The target is a ChrR-like cupin domain-containing protein from Pseudomonadota: MHSKLICAAALMSAAMLAQAAEPPVVALTPTQMKWSSQGGLALPGMEQALLIGAPDKPGPYTIRLKFPAGFKLAPHTHTDSREITILSGSWYTGYGEKTDPAALKKLPAGSFYTEPAGVPHYVEVREPTIIQVSGTGPSGRKFVDPAVEK
The starting binder is a 72-residue minibinder: MSYEELSEYEQLVLQKLKELAEKNDYEGFYKYLAMSMLGYDPEIIKVIAEAFGISEEETRRKFREYYKKYAA

Computed backbone of the complex, before any changes:
């Protein structure tokens, strides 16, 4: 009795792991993006489209994020390392625990940059902007205490 | 500052705060305000305080409290 239960549990675990390891076959045009303002890492004014996986789940993910003009993010960190491509608009970003407007670097459409795990960074959006982000979930996000900012 | 001087993002946030206030969902109101990052801007704090009949001091205090609870 116990031997068969142990074997069945092991087979179930191996099958689940095998399915989780399968590479996705994905080819999407821009009009096939499914934008939502909901999701585990949702922020006011931000929309998200999932391409591969999800940032709040374990495993690799690729998403697109859409931001309105005027959007800002205070200094924050992620638990995973993220790679970012600017698809349209422009992205103003800097590294550090305090926002420094003079240190913002403008990244126009076509730009690429990284957000290494645990490295604080901040963002300003001055026109409608779309970025693509890849990382390995879960992508925890933690903002720096406002007292440090001001 | 007037409503028309607000960015697209600021207007979107104020509209959502209005919806939450109309439902008497003040936990959601202050959580949304905190996660919006707009409490860092003293001029925006003034706009929110005037729009919702809350003192500037209370608005800043709630922003910092909820930011610490939900963002930091």
């Amino acid at each position: 009795m116990h031997s068969k239960l142990i074997c069945a549990a092991a087979l179930m675990s191996a099958a689940m792991l095998a399915q989780a390891a399968e590479p996705p076959v994905v080819a999407l045009t821009p009009t096939q993006m499914k934008w939502s303002s909901q999701g585990g890492l949702a922020l006011p004014g931000m929309e998200q489209a999932l391409l591969i996986g999800a940032p709040d789940k374990p495993g690799p993910y690729t998403i697109r994020l859409k931001f309105p003009a005027g959007f800002k993010l205070a200094p924050h960190t992620h638990t995973d390392s993220r790679e970012i491509t600017i698809l349209s608009g422009s992205w103003y970003t800097g590294y550090g625990e305090k926002t420094d407007p003079a240190a913002l670097k403008k990244l126009p459409a076509g730009s690429f940059y990284t957000e290494p795990a645990g490295v604080p960074h901040y963002v300003e959006v001055r026109e409608p902007t779309i970025i693509q982000v890849s990382g390995t979930g879960p992508s925890g996000r933690k903002f720096v205490d406002p007292a440090v900012e001001k | 500052m007037s409503y028309e001087e607000l960015s697209e993002y600021e207007q979107l946030v104020l509209q959502k705060l209005k919806e939450l206030a109309e439902k008497n969902d003040y936990e959601g109101f202050y959580k949304y305000l905190a996660m919006s990052m707009l409490g860092y801007d003293p001029e925006i704090i003034k706009v929110i305080a005037e729009a919702f009949g809350i003192s500037e001091e209370e608005t800043r205090r709630k922003f910092r409290e909820y930011y610490k609870k939900y963002a930091a």

Every structure and every outcome below is computed, not measured: each effect comes from comparing how a structure prediction model rates the variant's interface and the baseline's.

The binder sits on a mostly nonpolar patch of the target. One side is formed by Pro44, Gly45, Pro68, Ala69, Gly70 and Phe71, the other by Leu73, Ala74, Phe143, Val144, Asp145 and Pro146. In the starting model, the binder's helix 1 covers the first side through Glu8, Tyr9 and Leu12, helped by Tyr32, Met35 and Ser36 of helix 2 at the target's Pro44. The loop residues Met37 and Tyr40, with Tyr67 and Ala71 of helix 4, cover the second. Each variant is built on the baseline, the best design so far, and replaces it only if it is predicted to be better.

The first variant is Y9L/M35F. The binder's Tyr9 lies against the target's Pro44, Gly45, Pro68, Gly70 and Phe71, while its backbone hydrogen-bonds to the backbone of Ala69. Met35 rests on Pro44. With Y9L/M35F applied, binding to the target is presumably much reduced, and the baseline stays. The model finds no docked arrangement it trusts, so there are no new contacts to read. Leucine is smaller than tyrosine and not aromatic, which may leave this broad contact poorly filled.

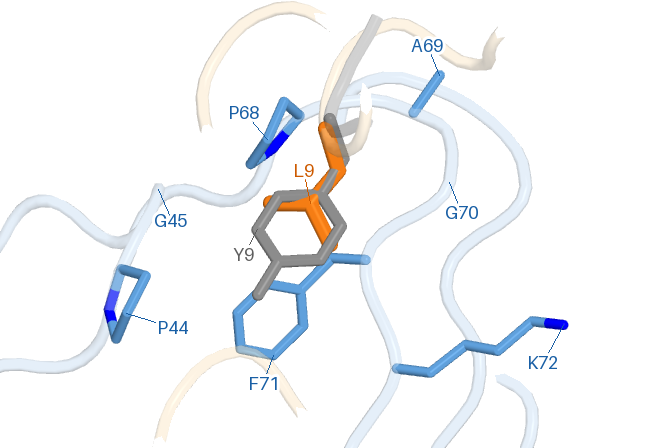
Y9L, with the variant laid onto the earlier design's pose, near the target's Pro44, Pro68, Ala69 and Phe71; the old side chain is gray, the new one orange and the target's residues blue. Only one of the repeated predictions is pictured each time, with dashes for its possible hydrogen bonds; the text counts only contacts that most of the models share.

Next comes Y9F/E22S. Phenylalanine keeps the ring of Tyr9 but drops its hydroxyl; Glu22, also in helix 1, has no lasting contact with the target. Affinity after Y9F/E22S is predicted to stand far below that of the baseline, which is kept. Again no reliable placement emerges. The lost hydroxyl is a plausible cause, though the starting contacts show no side-chain hydrogen bond that would prove it.

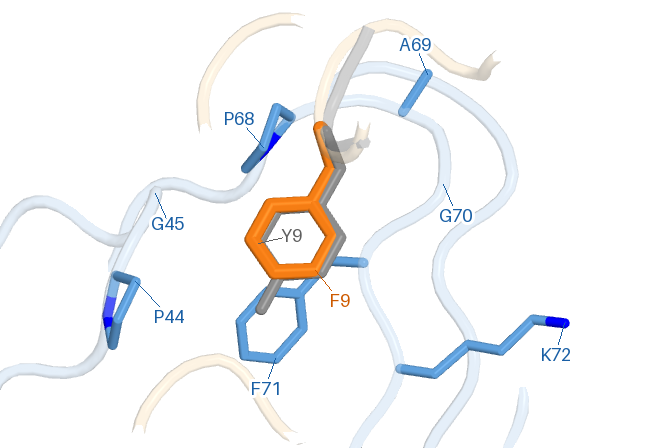
Y9F beside the target's Pro44, Gly45, Pro68, Ala69 and Phe71.

The variant Y9W/L12F/K68E/A72I enlarges Tyr9 and also Leu12, which touches the target's Gly45. At the other end, Lys68 and Ala72 make only fleeting contacts, Lys68 with Asp145 and Ala72 with Lys142, Phe143 and Asp145. Predicted binding verdict, with these four mutations in the binder: much worsened, so the baseline stands. The pose is lost. Added bulk in helix 1 may crowd the target, and K68E puts a negative charge near the target's Asp145, but the four effects cannot be separated.

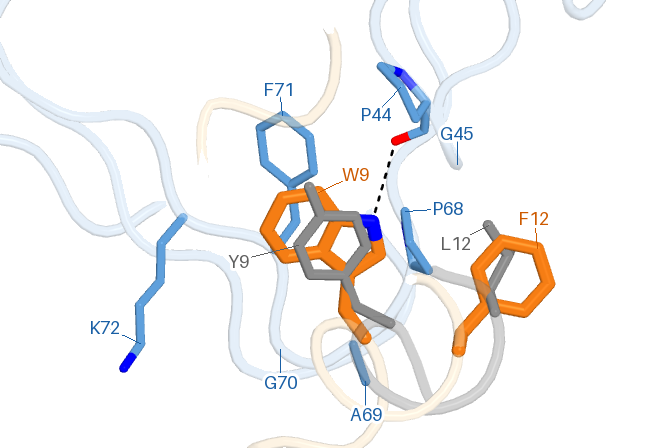
Y9W and L12F facing the target's Pro44, Gly45, Pro68 and Phe71.

In S7V/L12M/M37G/I44L, the mutation with most contact to lose is M37G: the binder's Met37 lies on the target's Ala74 and Phe143. Leu12 touches Gly45, Ser7 only grazes Ala69 and Gly70, and Ile44 in helix 3 is away from the interface. Flag on S7V/L12M/M37G/I44L: a large possible affinity loss, by prediction, and the baseline remains. The model cannot place the variant with confidence. Glycine has no side chain with which to cover the target's Phe143, a likely contributor.

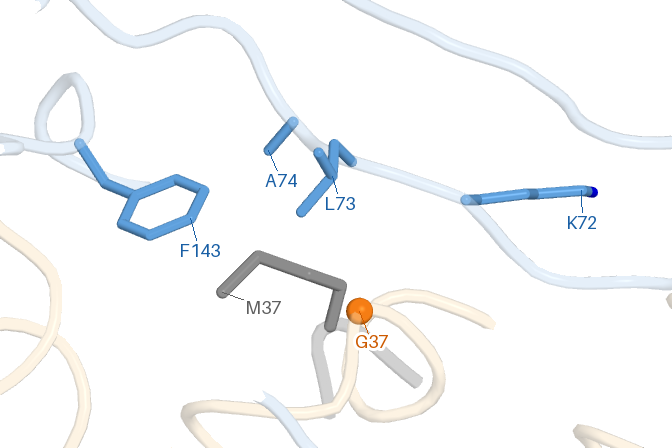
M37G, with the variant laid onto the earlier design's pose, near the target's Lys72, Leu73, Ala74 and Phe143.

The next variant, V13M/Y40I/R64W/A71W, spans both sides. The binder's Tyr40 meets the target's Ala74, Pro146 and Glu149. Ala71 touches Phe143, and its backbone hydrogen-bonds to that residue's backbone. Val13 and Arg64 make slight contact with Pro44 and Lys150. Our calculations indicate that V13M/Y40I/R64W/A71W strongly disfavors complex formation with the target, so it is dropped. No dependable pose remains. Two new tryptophans may be too bulky for helix 4, but nothing here isolates them.

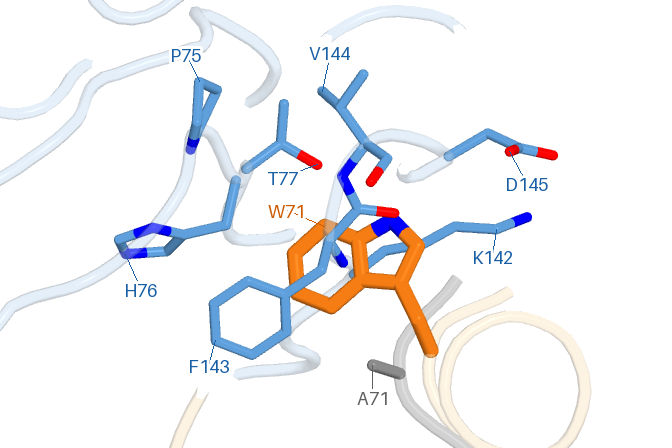
A71W, with the variant laid onto the earlier design's pose, near the target's Lys142, Phe143, Val144 and Asp145.

E8I is a single mutation, so its effect can be assigned. The binder's Glu8 sits on the target's Pro68 at the edge of the helix 1 contact. With E8I applied, binding to the target is presumably much reduced, and the baseline is unchanged. The docked arrangement is no longer resolved. Isoleucine removes both charge and polarity, which may matter here, yet one contact with a proline does not explain so large a drop.

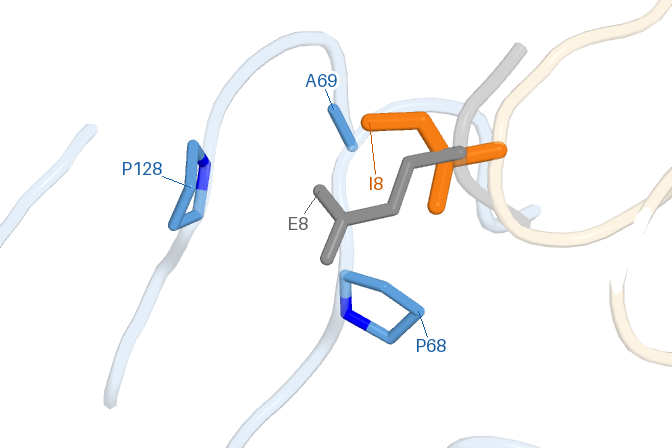
E8I beside the target's Pro68, Ala69 and Pro128.

M37G returns in M37G/I44M, with fewer companions. The binder's Met37 still covers the target's Ala74 and Phe143, and Ile44 still has no steady contact. Affinity after M37G/I44M is expected to stand far below that of the baseline, which carries on. No trustworthy pose is found. As Ile44 lies off the interface, the missing side chain at position 37 is the likelier cause.

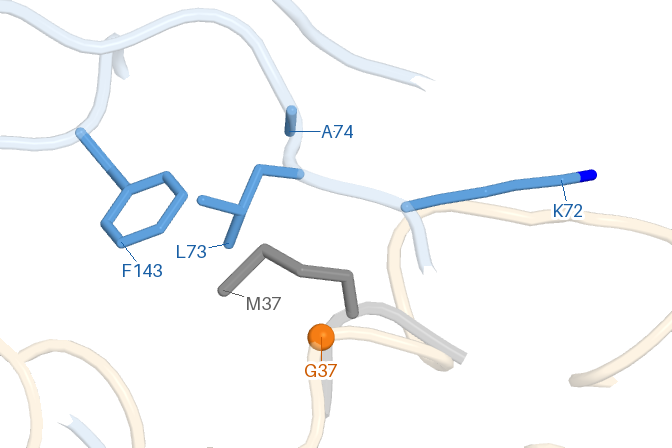
M37G near the target's Lys72, Leu73, Ala74 and Phe143.

E8G/F63M/R64H/Y67E reaches the binder's Tyr67, which lies on the target's Phe143 and Pro146 while its side chain hydrogen-bonds to the backbone of Val144. Glu8 touches Pro68, Arg64 grazes Lys150, and Phe63 has no lasting contact. Predicted binding verdict, with this quartet in the binder: much worsened, and the baseline is retained. The model gives no firm pose. Y67E swaps an aromatic ring for a negative charge beside nonpolar residues, a probable penalty, though E8G may share the blame.

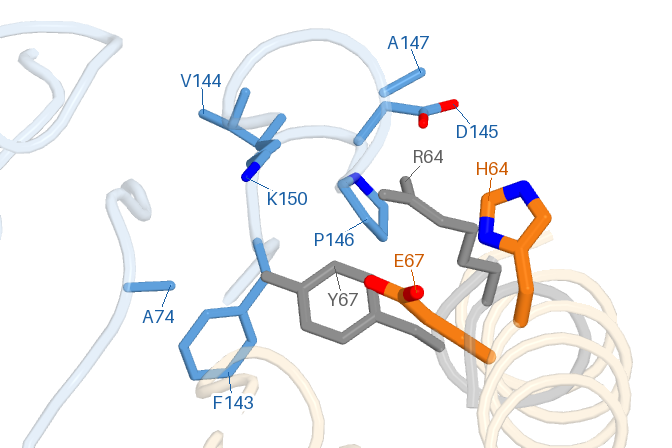
Y67E and R64H, with the variant laid onto the earlier design's pose, near the target's Phe143, Val144, Pro146 and Lys150.

Y9L/Y32Q alters two tyrosines that both meet the target's Pro44; Tyr9 also spans Gly45, Pro68, Gly70 and Phe71. Flag on Y9L/Y32Q: a large possible affinity loss, by prediction, so neither mutation is carried forward. The pose dissolves once more. Both rings are gone, and with them the aromatic cover over the target's proline, which may be the reason.

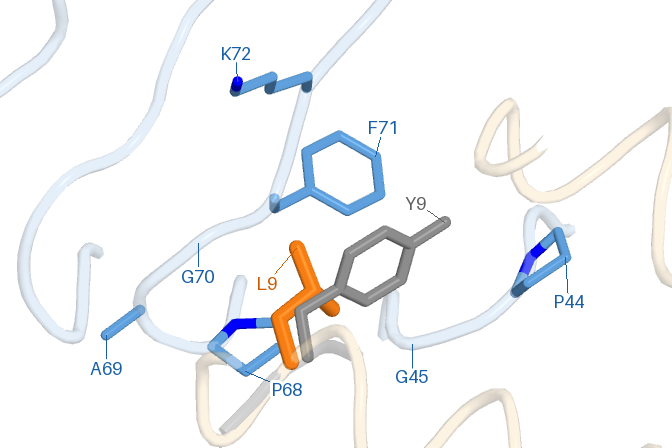
Y9L, with the variant laid onto the earlier design's pose, beside the target's Pro44, Gly45, Pro68 and Phe71.

E8R/Y32V/K68N/A71W changes the binder's Glu8 on the target's Pro68, Tyr32 on Pro44, Lys68 near Asp145 and Ala71 on Phe143. Our calculations indicate that it disfavors complex formation with the target, and the baseline holds. This time a pose can be read. Val32 keeps Pro44, but Arg8 only brushes Pro68 and Ala69, and Asn68 has no steady contact. Trp71 reaches Leu41 and Phe143 but loses the backbone hydrogen bond. Leu12, Val13 and Lys16 move onto Pro44, while Tyr9 leaves Pro44 and Gly45 and Met35 leaves Pro44. Tryptophan's bulk may help displace the backbone, but the cause is shared.

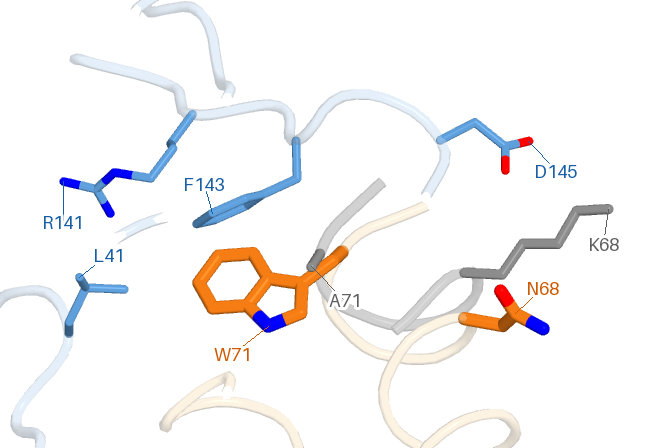
A71W and K68N near the target's Leu41, Arg141, Phe143 and Asp145.

Y32E/F63Y tests a charge at the binder's Tyr32, which rests on the target's Pro44; Phe63 is not in steady contact. With Y32E/F63Y applied, binding to the target is presumably much reduced, and the baseline persists. Glu32 still touches Pro44, but Leu12, Val13 and Lys16 crowd onto that proline while Tyr9 loses Pro44 and Gly45 and Met35 loses Pro44. A charged side chain suits a proline surface less well than a ring does, a likely factor.

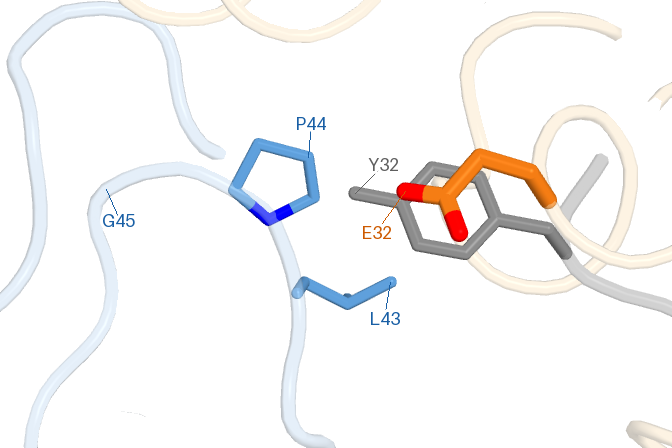
Y32E beside the target's Leu43, Pro44 and Gly45.

A71M is a single mutation at the binder's Ala71, which touches the target's Phe143 and hydrogen-bonds to it backbone to backbone. Affinity after A71M is predicted to stand above that of the running best, so A71M becomes the baseline. Met71 keeps both interactions, and Met37 now also reaches Leu73, although Tyr67 loses its hydrogen bond to the backbone of Val144. The longer nonpolar side chain probably covers Phe143 better without disturbing the backbone.

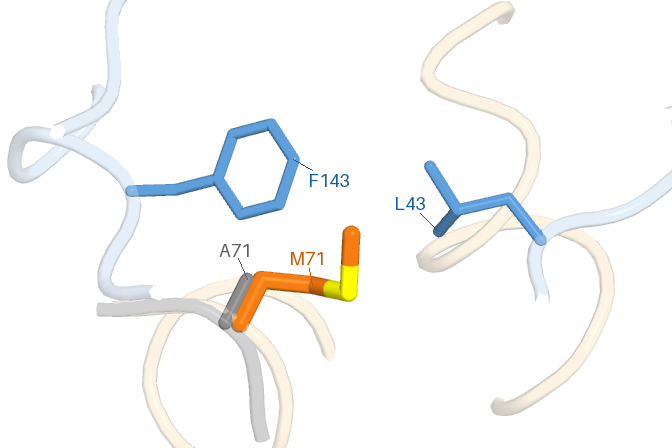
A71M near the target's Leu43 and Phe143.

On this new baseline, Y9W/Y32F/R64E/M71L changes the binder's Tyr9 across the target's Pro44 to Phe71 side, Tyr32 on Pro44, and Met71 on Phe143; Arg64 has no steady contact. Predicted binding verdict, with all four in the binder: much worsened, leaving A71M as the baseline. No confident placement survives. Tryptophan is larger than tyrosine and lacks its hydroxyl, so Tyr9 is again a suspect, but not the only one.

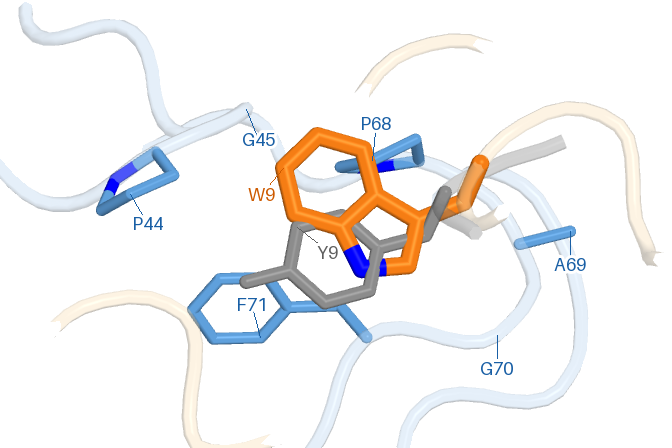
Y9W, with the variant laid onto the earlier design's pose, beside the target's Pro44, Pro68, Ala69 and Phe71.

M37Q/Y67F trades one nonpolar side chain for a polar one and removes a hydroxyl. The binder's Met37 touches the target's Leu73, Ala74 and Phe143; Tyr67 touches Phe143 and Pro146. Flag on M37Q/Y67F: possible affinity gain, by prediction, and both mutations join the baseline. Gln37 hydrogen-bonds through its side chain to the backbone of Lys72 and Ala74 and still covers Leu73 and Phe143, while Phe67 keeps its two contacts. The new polar pairing likely helps, but the two mutations are not separated.

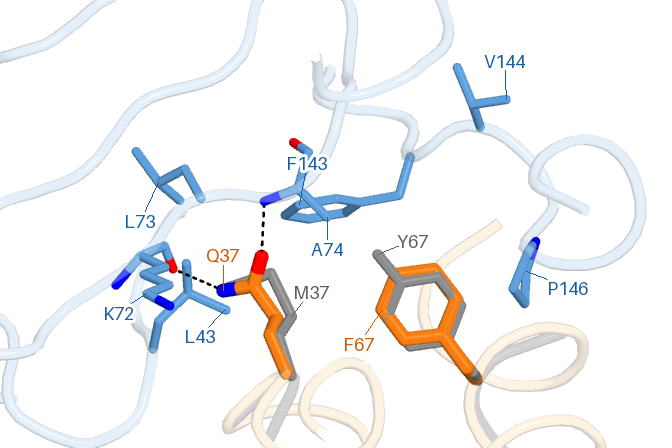
M37Q and Y67F near the target's Lys72, Leu73, Ala74, Phe143 and Pro146.

Y9F/Q37E/K68R/A72L starts from a baseline in which the side chain of the binder's Tyr9 also hydrogen-bonds to the backbone of the target's Pro44. Gln37 holds Lys72 and Ala74, Lys68 skims Asp145, and Ala72 touches Asp145. Our calculations indicate that this variant strongly disfavors complex formation with the target; the baseline is kept. The pose is not recovered. Phenylalanine cannot make Tyr9's side-chain hydrogen bond, one probable cost among several changes.

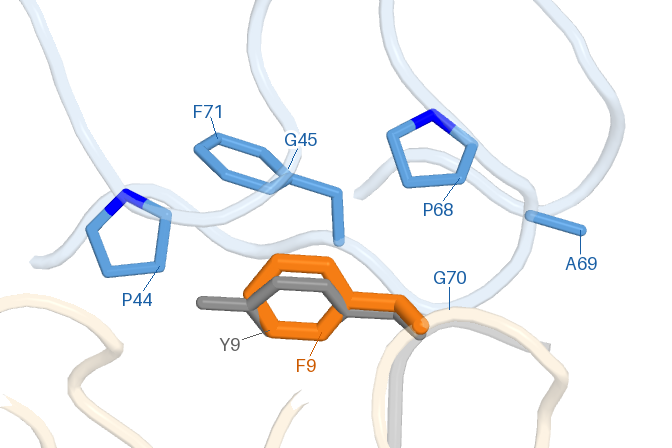
Y9F, with the variant laid onto the earlier design's pose, near the target's Pro44, Gly45, Ala69 and Phe71.

Y9F/Q37G/F67Y/M71W removes that same hydroxyl from the binder's Tyr9, deletes Gln37's side chain with its hydrogen bonds to the target's Lys72 and Ala74, and alters Phe67 and Met71, both on Phe143. With these mutations applied, binding to the target is presumably much reduced, and none is kept. No reliable pose appears. Lost hydrogen bonding at positions 9 and 37 is a reasonable explanation, without a way to divide it.

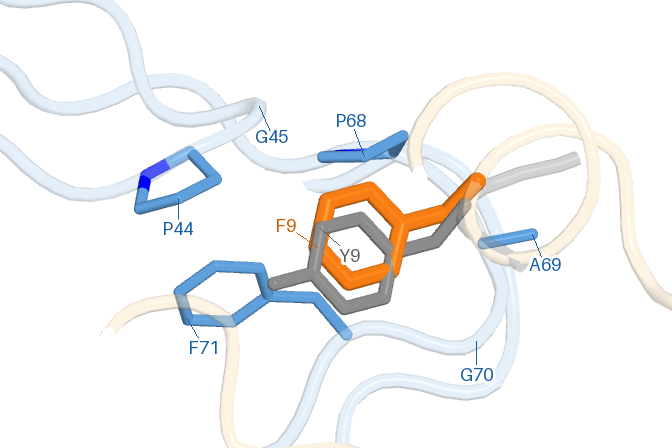
Y9F, with the variant laid onto the earlier design's pose, beside the target's Pro44, Pro68, Gly70 and Phe71.

S2K/Y9F gives a cleaner view of Tyr9, because the binder's residue 2 has no steady target contact before or after. Affinity after S2K/Y9F is predicted to stand below that of the running best, which remains. The binder shifts, and Phe9 keeps only the target's Gly70 and Phe71, losing Pro44, Gly45, Pro68 and the backbone hydrogen bond to Ala69. The missing hydroxyl is the likely trigger.

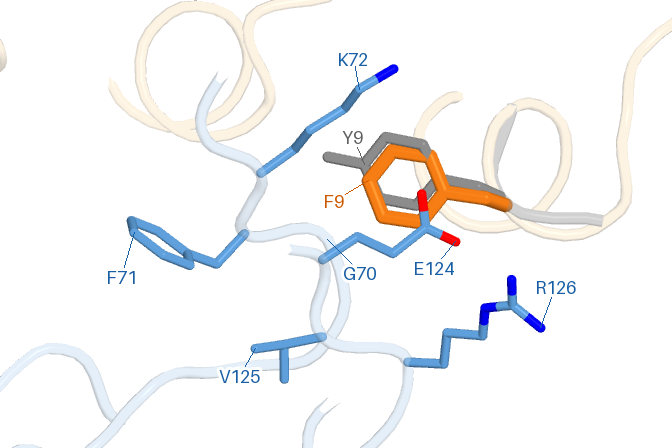
Y9F, with the old binder laid onto the new pose, near the target's Gly70, Phe71, Lys72 and Val125.

A72L stands alone. The binder's Ala72, at the chain's end, touches the target's Asp145. Predicted binding verdict, A72L in the binder: steady, so the baseline does not change. Leu72 adds contacts with Phe143 and Pro146, and Glu8 gains a side-chain hydrogen bond to the backbone of Ala69. More nonpolar contact at a chain end may simply add little.

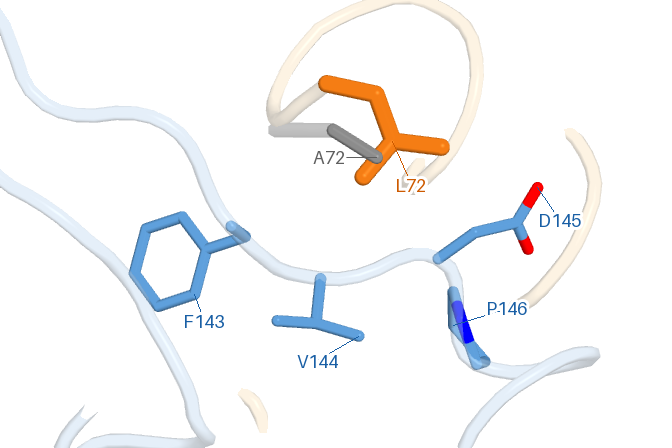
A72L near the target's Phe143, Val144, Asp145 and Pro146.

E5D/Y40I/I44M/A72L combines that leucine with three other mutations. The binder's Tyr40 touches the target's Ala74 and Pro146; Glu5 and Ile44 have no steady contact. Flag on E5D/Y40I/I44M/A72L: possible affinity gain, by prediction, and all four are carried forward. Ile40 keeps only Pro146, Leu72 touches Phe143 and Asp145, and Glu8 adds Ala69. Since A72L alone is about neutral, the gain probably needs the other mutations, but the contacts do not say which.

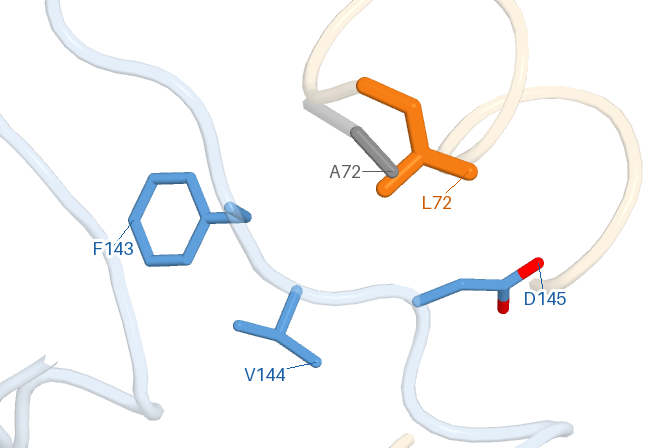
A72L, from the variant E5D/Y40I/I44M/A72L, near the target's Phe143, Val144 and Asp145.

That last variant is the overall best, predicted to be far better than the starting design. It carries E5D, M37Q, Y40I, I44M, Y67F, A71M and A72L: MSYEDLSEYEQLVLQKLKELAEKNDYEGFYKYLAMSQLGIDPEMIKVIAEAFGISEEETRRKFREYFKKYML

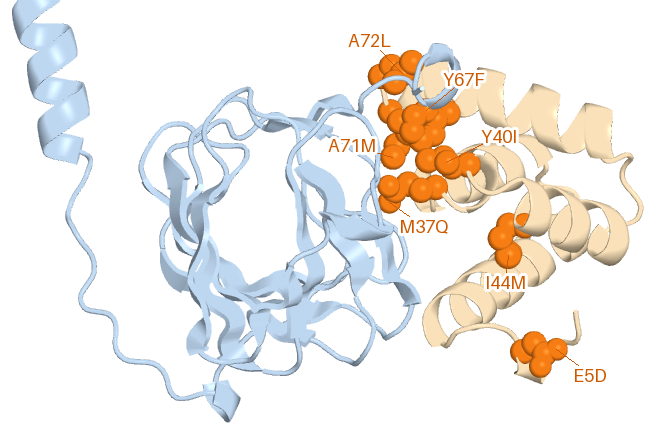
The whole final complex, with the target pale blue, the binder pale orange, and the side chains that differ from the start shown as orange spheres.

Taken together, the predictions favor a binder that keeps tyrosine at position 9, facing the target's Pro44 to Phe71 side. Leucine, phenylalanine and tryptophan all accompany losses there, and S2K/Y9F points most directly to the hydroxyl. Glu8 is worth keeping: E8I alone is costly, and glycine and arginine appear only in losing combinations. At position 32, an aromatic ring on Pro44 looks safest, though no mutation there is tested alone.

Around the target's Phe143, the predictions favor a flexible nonpolar side chain at position 71. Methionine is the one clear single gain, while tryptophan and leucine appear only in losing groups. Position 37 needs a side chain that can cover Leu73 and Phe143 and, ideally, hydrogen-bond to the backbone of Lys72 and Ala74. Glutamine does both; glycine is best avoided, and glutamate fails in company. Position 67 favors an aromatic ring over a charge, position 72 tolerates leucine, and isoleucine at position 40 is acceptable in the final combination but unproven alone.